# Swapping residues in a minibinder against a DUF4340 protein

The binder covers a largely hydrophobic surface of the DUF4340 domain-containing protein from Collinsella tanakaei, where helices, strands and loops present leucine, isoleucine, methionine and aromatic side chains.

Target sequence: MNSSSRPELVDAQTQEVVSSIDSATELAKLGDSIAGLDAASWKLVSSAPDDCVADRSLRFYTNPTETLLGSSSDQDTESLDITLYGDTDYITMYIPAMDLTLDFELPQQDIDTLGSLL

Starting 66-residue minibinder: MTEEEAEKELDEIIEEARRKLGGVSLSRIEAQLIQAALYKYAKHKIGDGVDPPEILRKLRRFFFGQ

A model of the two together, with the target as the first chain:
Amino acid sequence: MNSSSRPELVDAQTQEVVSSIDSATELAKLGDSIAGLDAASWKLVSSAPDDCVADRSLRFYTNPTETLLGSSSDQDTESLDITLYGDTDYITMYIPAMDLTLDFELPQQDIDTLGSLL
Amino acid sequence: MTEEEAEKELDEIIEEARRKLGGVSLSRIEAQLIQAALYKYAKHKIGDGVDPPEILRKLRRFFFGQ
Repeated sequence: MNSSSRPELVDAQTQEVVSSIDSATELAKLGDSIAGLDAASWKLVSSAPDDCVADRSLRFYTNPTETLLGSSSDQDTESLDITLYGDTDYITMYIPAMDLTLDFELPQQDIDTLGSLL
Repeated sequence: MTEEEAEKELDEIIEEARRKLGGVSLSRIEAQLIQAALYKYAKHKIGDGVDPPEILRKLRRFFFGQ
């Protein structure tokens, strides 16, 4: 693994961290789920519908690991944010380094896959 | 959009990604997701001016060294 990641599940309304994905087993499962997505079928849309309510976000951070004496969850910078909108087929993907926000409509299988991770 | 304009636009998207993401330590999972998103973004921006396999090849080379 050429870099470590500690993705976080975040409540999109309160911004509170609900859980973290930091074990090798959990990260491998996440990786398998992501590899199974059919992104070629995703539809880029101009925006998620106005009545969509953000439910959960999957947030990734760069360099989440601390020194031998301890760790800090605040030392890293958000690298990618994926927000799901409840019972809809829409997501928002935010790439902070590029200041780029993209909204997609996903096939049901992929929205179900991402929803199972949240 | 002409083929020449589309190829230039694709190169500009790739160069922006290189400038802004090149210093960011991305896990494989993040790189896969971001590459997929940028592919859709680039395809939307340039339409039929560049063949989809060429867009994908350039993005994969940037993200995965292929």

The binder's second helix supplies most of the interface. Its I29, L33 and I34 cover a patch that includes target I34, F60, L80 and I95, while its K40 hydrogen-bonds to the backbone of target A40 and W42. Side chains from the binder's first helix gather around target M98.

Every structure here, and every gain, loss or lack of change, is computed rather than measured. Each mutant is built on the current lead, initially the starting design, and compared with it. Swaps always refer to binder residues.

## Q32→M, L33→H, K40→A and H44→E

This mutant is predicted to bind much more weakly. It has no reliable modelled pose, so only the old contacts offer clues. Histidine puts a polar ring where leucine meets target I34, F60, L80 and I82, and alanine cannot make the lysine's hydrogen bonds. Either could contribute, as could the other swaps.

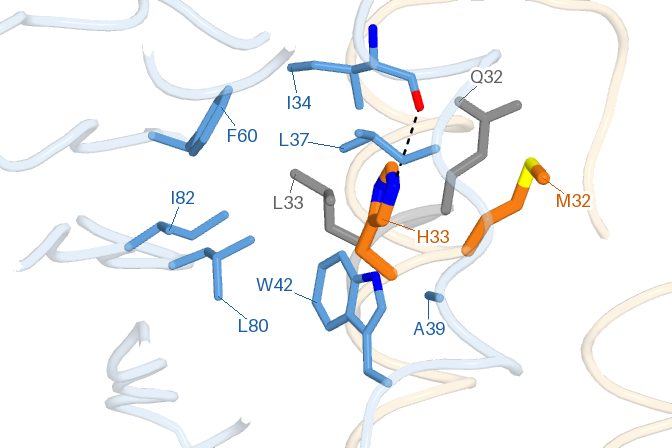
L33→H and Q32→M, with old side chains in gray, new ones in orange, and target residues including I34, F60 and L80 in blue. The close-ups each come from a single predicted structure, whose polar contacts are dashed; only those that persist from model to model count as bonds in the text.

## S25→N, I29→N and L38→F

Predicted affinity is essentially unchanged. Binder N29 keeps target I34 but loses L30, G31 and F60. Meanwhile, binder N25 gains a backbone hydrogen bond to target T62, and F38 extends to target I95 and L100. Gains and losses may cancel, and the swaps are not kept.

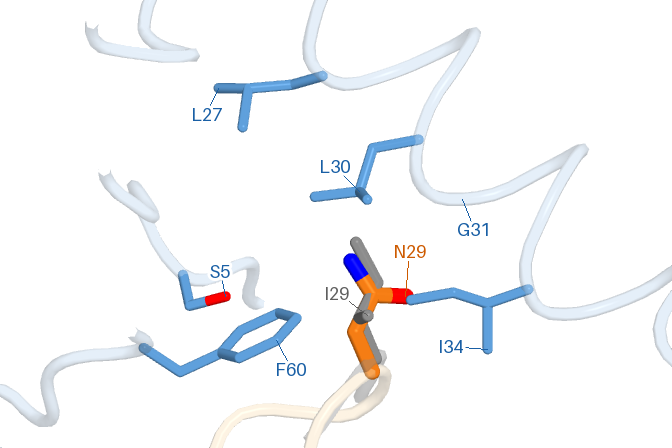
I29→N beside target L30, G31, I34 and F60.

## E16→Y, I34→F and L38→I

The predicted effect is strongly negative, and the mutant cannot be placed with confidence. Binder I34 normally rests against target strand residues L80 and I95. A phenyl ring may be too bulky there, although its effect is not isolated.

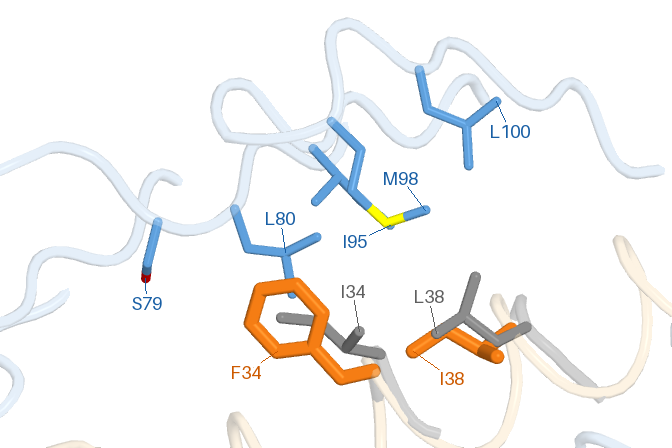
I34→F and L38→I with target L80, I95 and M98.

## L26→A, L33→F, A37→I and K40→I

These swaps are computed to be highly unfavorable, leaving no dependable pose. Binder L33 already contacts target F60, L80 and I82, and A37 lies against target M93 and F104. Enlarging both could hold the second helix away from these strands.

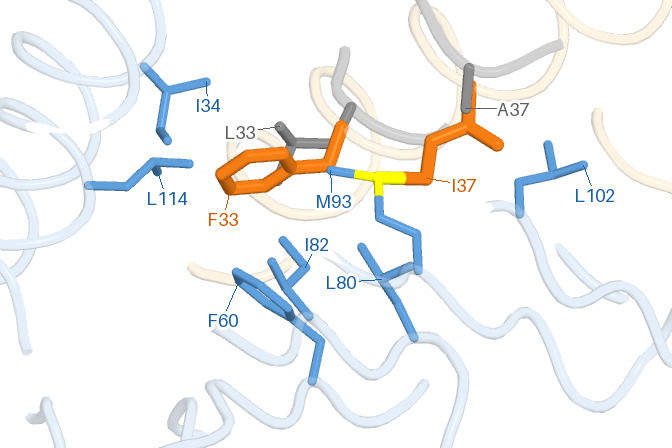
L33→F and A37→I among target F60, L80, I82 and M93.

## S25→I, I29→Q, E30→W and A37→W

The result is a far poorer predicted binder, with an uncertain pose. Replacing E30 removes the carboxylate that hydrogen-bonds to target S79, and glutamine brings an amide to the nonpolar patch around target I34. Tryptophan also needs much more room than binder A37.

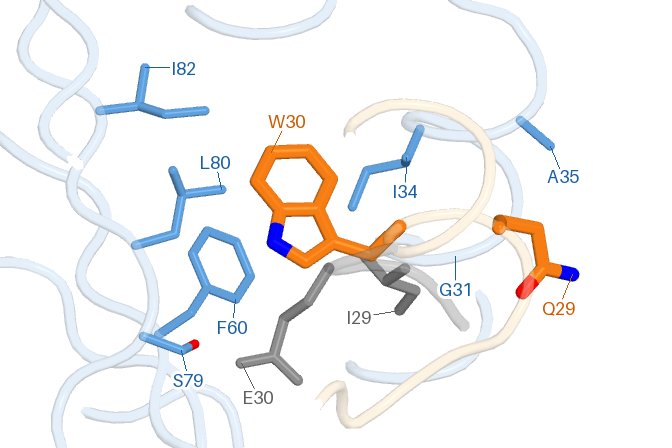
E30→W and I29→Q near target I34, F60 and S79.

## S27→L, L33→V and Y41→I

Predicted affinity decreases sharply, and no convincing complex emerges. Valine shortens the side chain facing target F60 and I82, while isoleucine replaces the ring lying on target L100 and L102. Both newcomers branch at the beta carbon, which helices tend to disfavor, but the cause remains open.

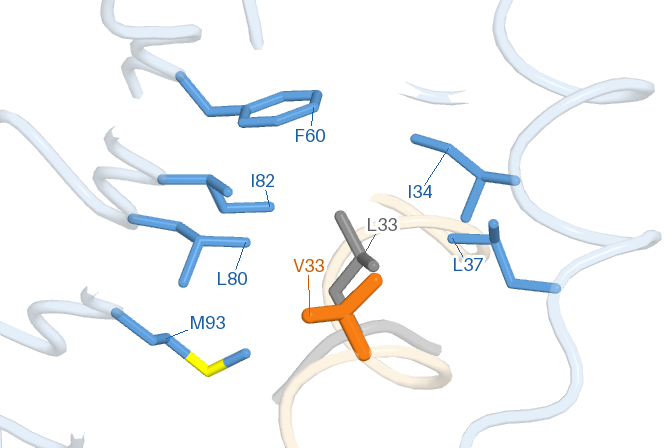
L33→V with target I34, F60, L80 and I82.

## E16→M, L38→F and K40→V

The predicted effect is about neutral, so the starting design remains the current lead. V40 trades the lysine's hydrogen bonds for nonpolar contact with target A39, W42, K43, L44 and F104. Binder M16 and F38 still meet target M98. Losses elsewhere, including binder A17 against target M98, may offset any benefit.

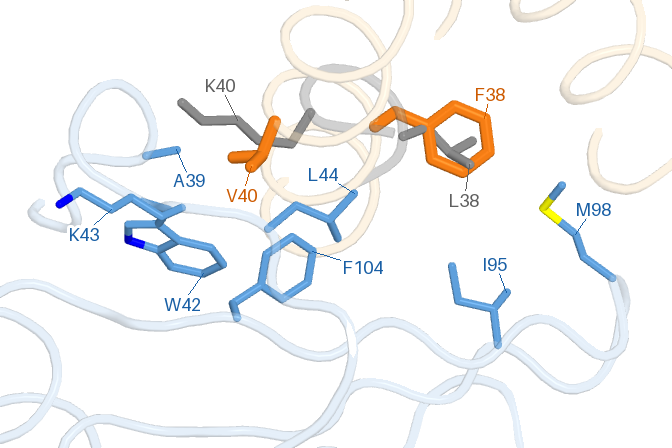
K40→V and L38→F with target W42, L44, M98 and F104.

## E16→D, I29→H, A37→E and Y41→W

This combination is predicted to bind far more weakly, with no trustworthy pose. Glutamate would place a charge against target M93 and F104, where shedding water is probably costly. Histidine likewise adds polarity where binder I29 meets target L30, I34 and F60.

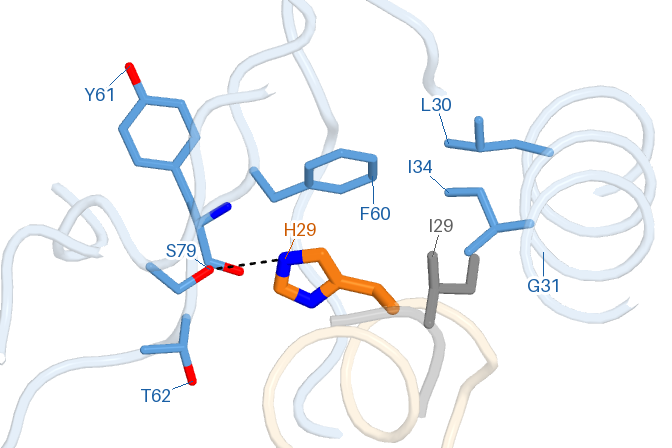
I29→H near target L30, G31, I34 and F60.

## E16→W, L21→I and L33→V

Predicted affinity holds roughly steady, and nothing is carried forward. Binder W16 reaches target L100 as well as M98, and I21 stays on target M98. Binder V33 gives up target F60 and I82 but finds M93. Valine is thus tolerable in this setting, suggesting that the earlier loss with L33→V involves its companions, S27→L or Y41→I.

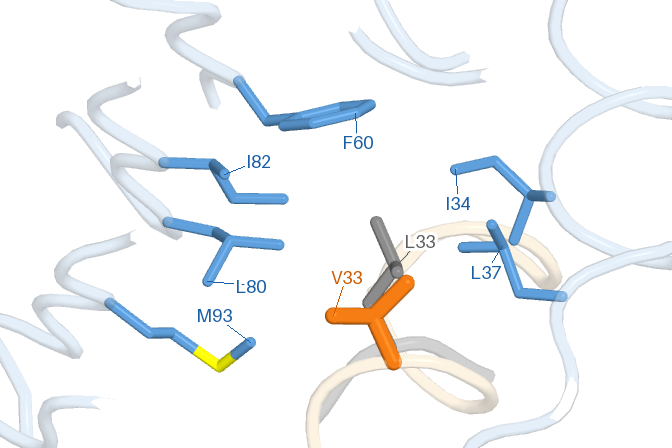
L33→V among target F60, L80, I82 and M93.

## A37→L, L38→F and K40→R

This mutant is a poorer predicted binder. L37 meets the same target residues as alanine, M93 and F104, and R40 preserves the backbone hydrogen bonds but loses packing against target W42. Binder F38 gains target L100 as Y41 loses it, and the first helix sheds contacts with target A97 and M98. The added bulk may shift the binder slightly.

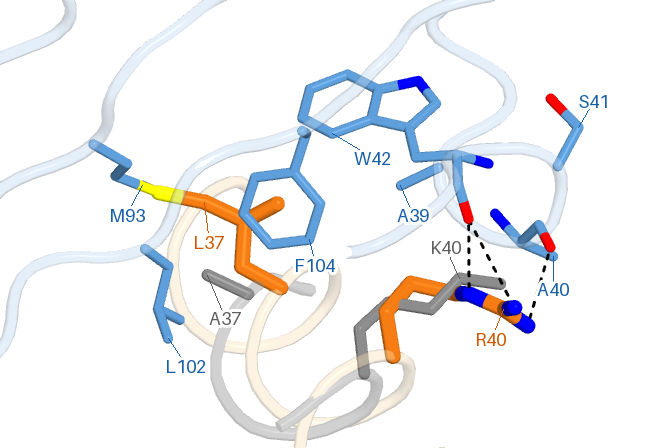
K40→R and A37→L beside target A40, W42, M93 and F104.

## L26→Q, A37→V, L38→Y and K40→I

Together these swaps have a large negative predicted effect, and the binding geometry is unresolved. Once again a loss accompanies a larger residue at binder position 37, consistent with limited space over target M93 and F104. Isoleucine at binder position 40 could also fit poorly.

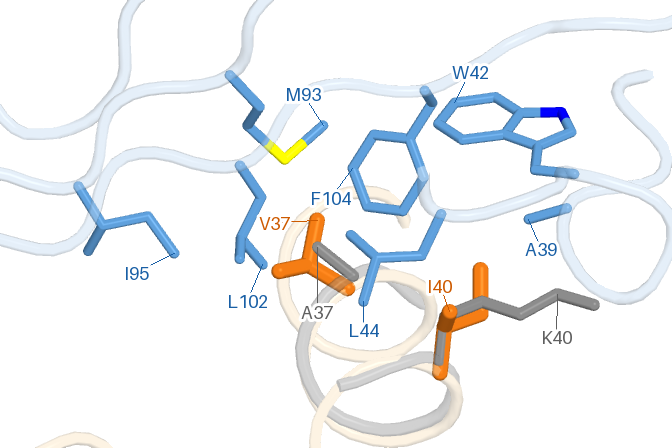
K40→I and A37→V with target W42, L44, M93 and F104.

## A17→L, L38→M and K40→V

This mutant is predicted to bind more tightly and becomes the current lead. Binder L17 offers target M98 a larger hydrophobic partner, while M38 moves from target M98 to L100. V40 settles against target W42, L44 and F104, and binder Y39 gains target A40. Since K40→V also appears in a neutral mutant, the benefit probably depends on the accompanying swaps.

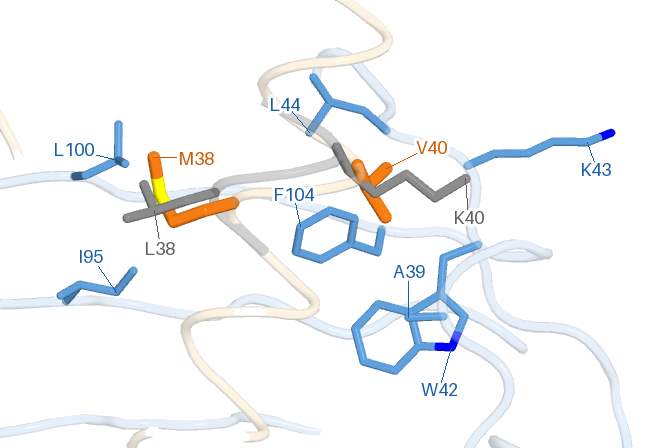
K40→V and L38→M with target W42, L44, L100 and F104.

## S25→N, I29→F and A36→M

Predicted affinity increases, and all three swaps join the current lead. The ring of F29 keeps target L30, G31 and F60 and adds L27 and I34. Where binder A36 only grazes target A39, methionine spans target I34, L37 and A39. In the binder's loop, N25 again makes a backbone hydrogen bond to target T62. Broader hydrophobic coverage is a plausible explanation, though no single swap can take the credit.

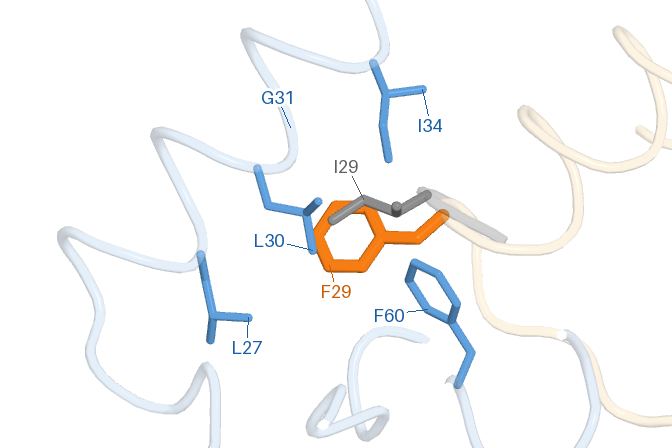
I29→F against target L27, L30, G31, I34 and F60.

## K8→R, K20→D, A31→K and P53→D

This set is computed to be favorable and is carried forward as the current lead. The contacts do not explain why. Binder D20 touches target M98 just as lysine does, and binder positions 8, 31 and 53 have no persistent target contact before or after. Altered charge distribution or helix stability is a possibility.

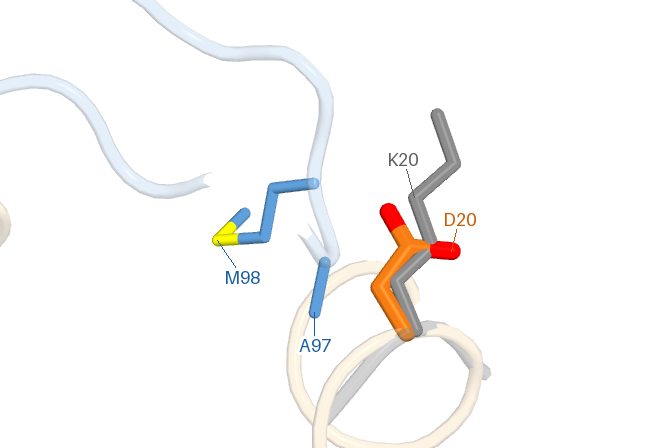
K20→D beside target A97 and M98.

## L17→W, N25→Y and E30→M

Predicted affinity decreases greatly. M30 spreads over target Y61, T62, S79 and L80, but loses the glutamate's contact with target F60 and its hydrogen bond to S79. Neither W17 nor Y25 engages the target consistently, and binder E16, D20 and L21 all leave target M98. Perhaps tryptophan is too large and displaces the first helix.

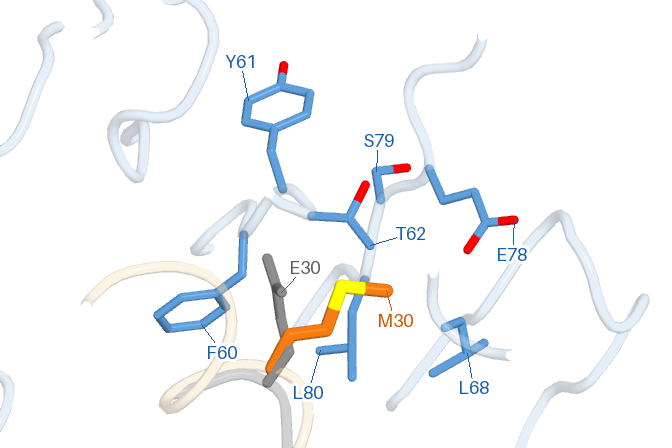
E30→M among target F60, Y61, T62, S79 and L80.

## E7→Q, F29→M and K43→R

This mutant is predicted to bind about as tightly as the current lead, which stays in place. M29 retains target L30, G31 and I34 while losing L27 and F60, suggesting that a flexible hydrophobic chain can stand in for the ring. Binder R43 preserves the hydrogen bond to the backbone of target A40, and Q7 has no lasting target contact.

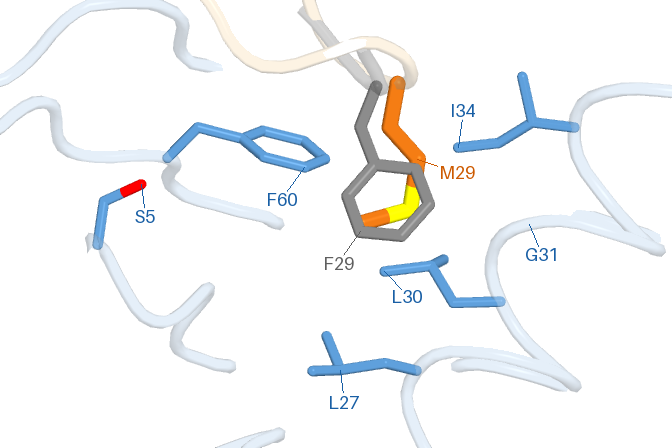
F29→M with target L27, L30, G31, I34 and F60.

## L26→I, L33→E and I34→L

The swaps are computed to be very unfavorable, and no credible pose results. Two are conservative, but glutamate replaces a leucine surrounded by target I34, F60, L80, I82 and M93. Burying a charge there is the likeliest problem.

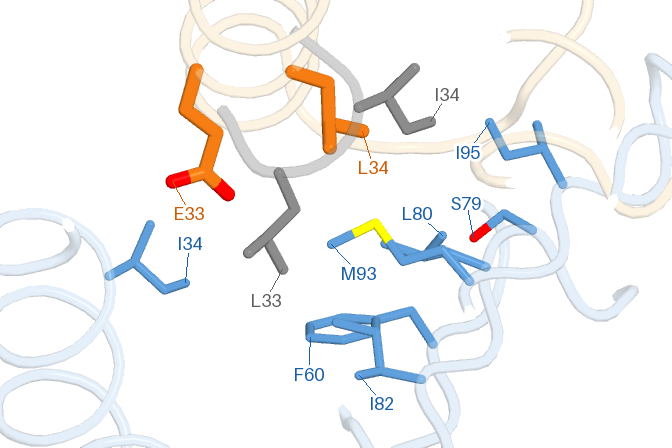
L33→E and I34→L, laid onto the earlier design's pose, with target F60, L80, I82 and I95.

## D20→P, Q32→G and V40→I

This is a much poorer predicted binder. P20 loses target M98 and G32 loses target I34, while I40 keeps target W42 and F104 but drops A39, K43 and L44. The unchanged binder residues E16, L33 and M36 also lose contacts. Proline and glycine both tend to destabilize helices, which could explain such widespread loosening.

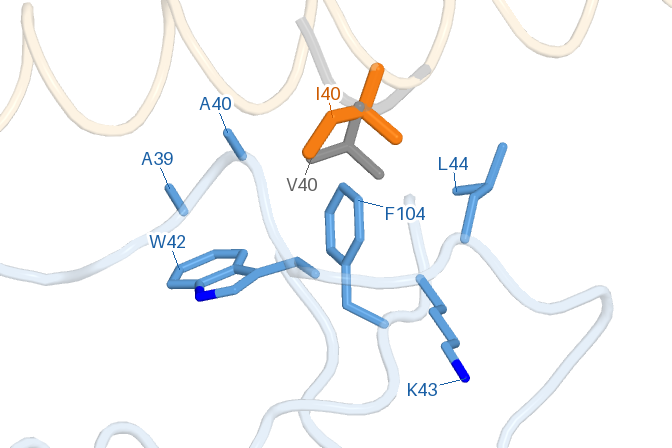
V40→I near target A39, W42, K43, L44 and F104.

## S27→N, Y39→N, V40→L and Y41→L

The predicted effect is heavily negative, with the binder's placement in doubt. The swaps remove the ring of Y39 from target A39 and A40, and that of Y41 from target L102. Leucine may also fit less well than valine beside target W42 and L44.

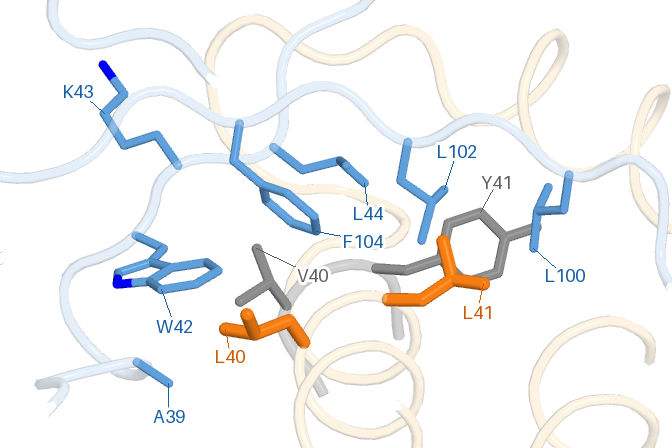
V40→L and Y41→L with target W42, L44, L102 and F104.

## The resulting design

The best design is the mutant that adds K8→R, K20→D, A31→K and P53→D to the retained A17→L, L38→M, K40→V, S25→N, I29→F and A36→M. It is predicted to bind far more tightly than the starting design, and its interface is modelled with confidence.

Final sequence: MTEEEAERELDEIIEELRRDLGGVNLSRFEKQLIQMAMYVYAKHKIGDGVDPDEILRKLRRFFFGQ

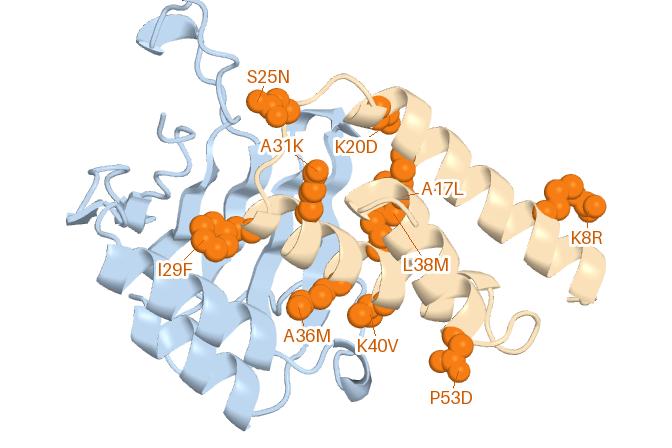
The whole final complex, with the target in pale blue, the binder in pale orange and side chains that differ from the start as orange spheres.

## What this target wants from a binder

The predictions favor a hydrophobic face on the binder's second helix, with each side chain sized to its site. Binder position 29 suits phenylalanine or methionine against target L30, G31 and I34. Binder L33 and I34 cover the strands around target L80, and M36 reaches toward target L37 and A39. Alanine is favored at binder position 37, over target F104, and compact valine at 40, beside target W42 and L44.

Around this core, the favored designs keep binder E30 hydrogen-bonded to target S79, along with the rings of binder Y39 and Y41. They also surround target M98 with first-helix residues, including binder L17 and L21.

The predictions argue against polar or charged residues at binder position 33, anything larger than alanine at 37, isoleucine or leucine at 40, and proline or glycine within the contacting helices. Every mutant that replaces binder E30, I34 or Y41 also fares much worse. Because the swaps always come in groups, each of these preferences is an inference from combinations.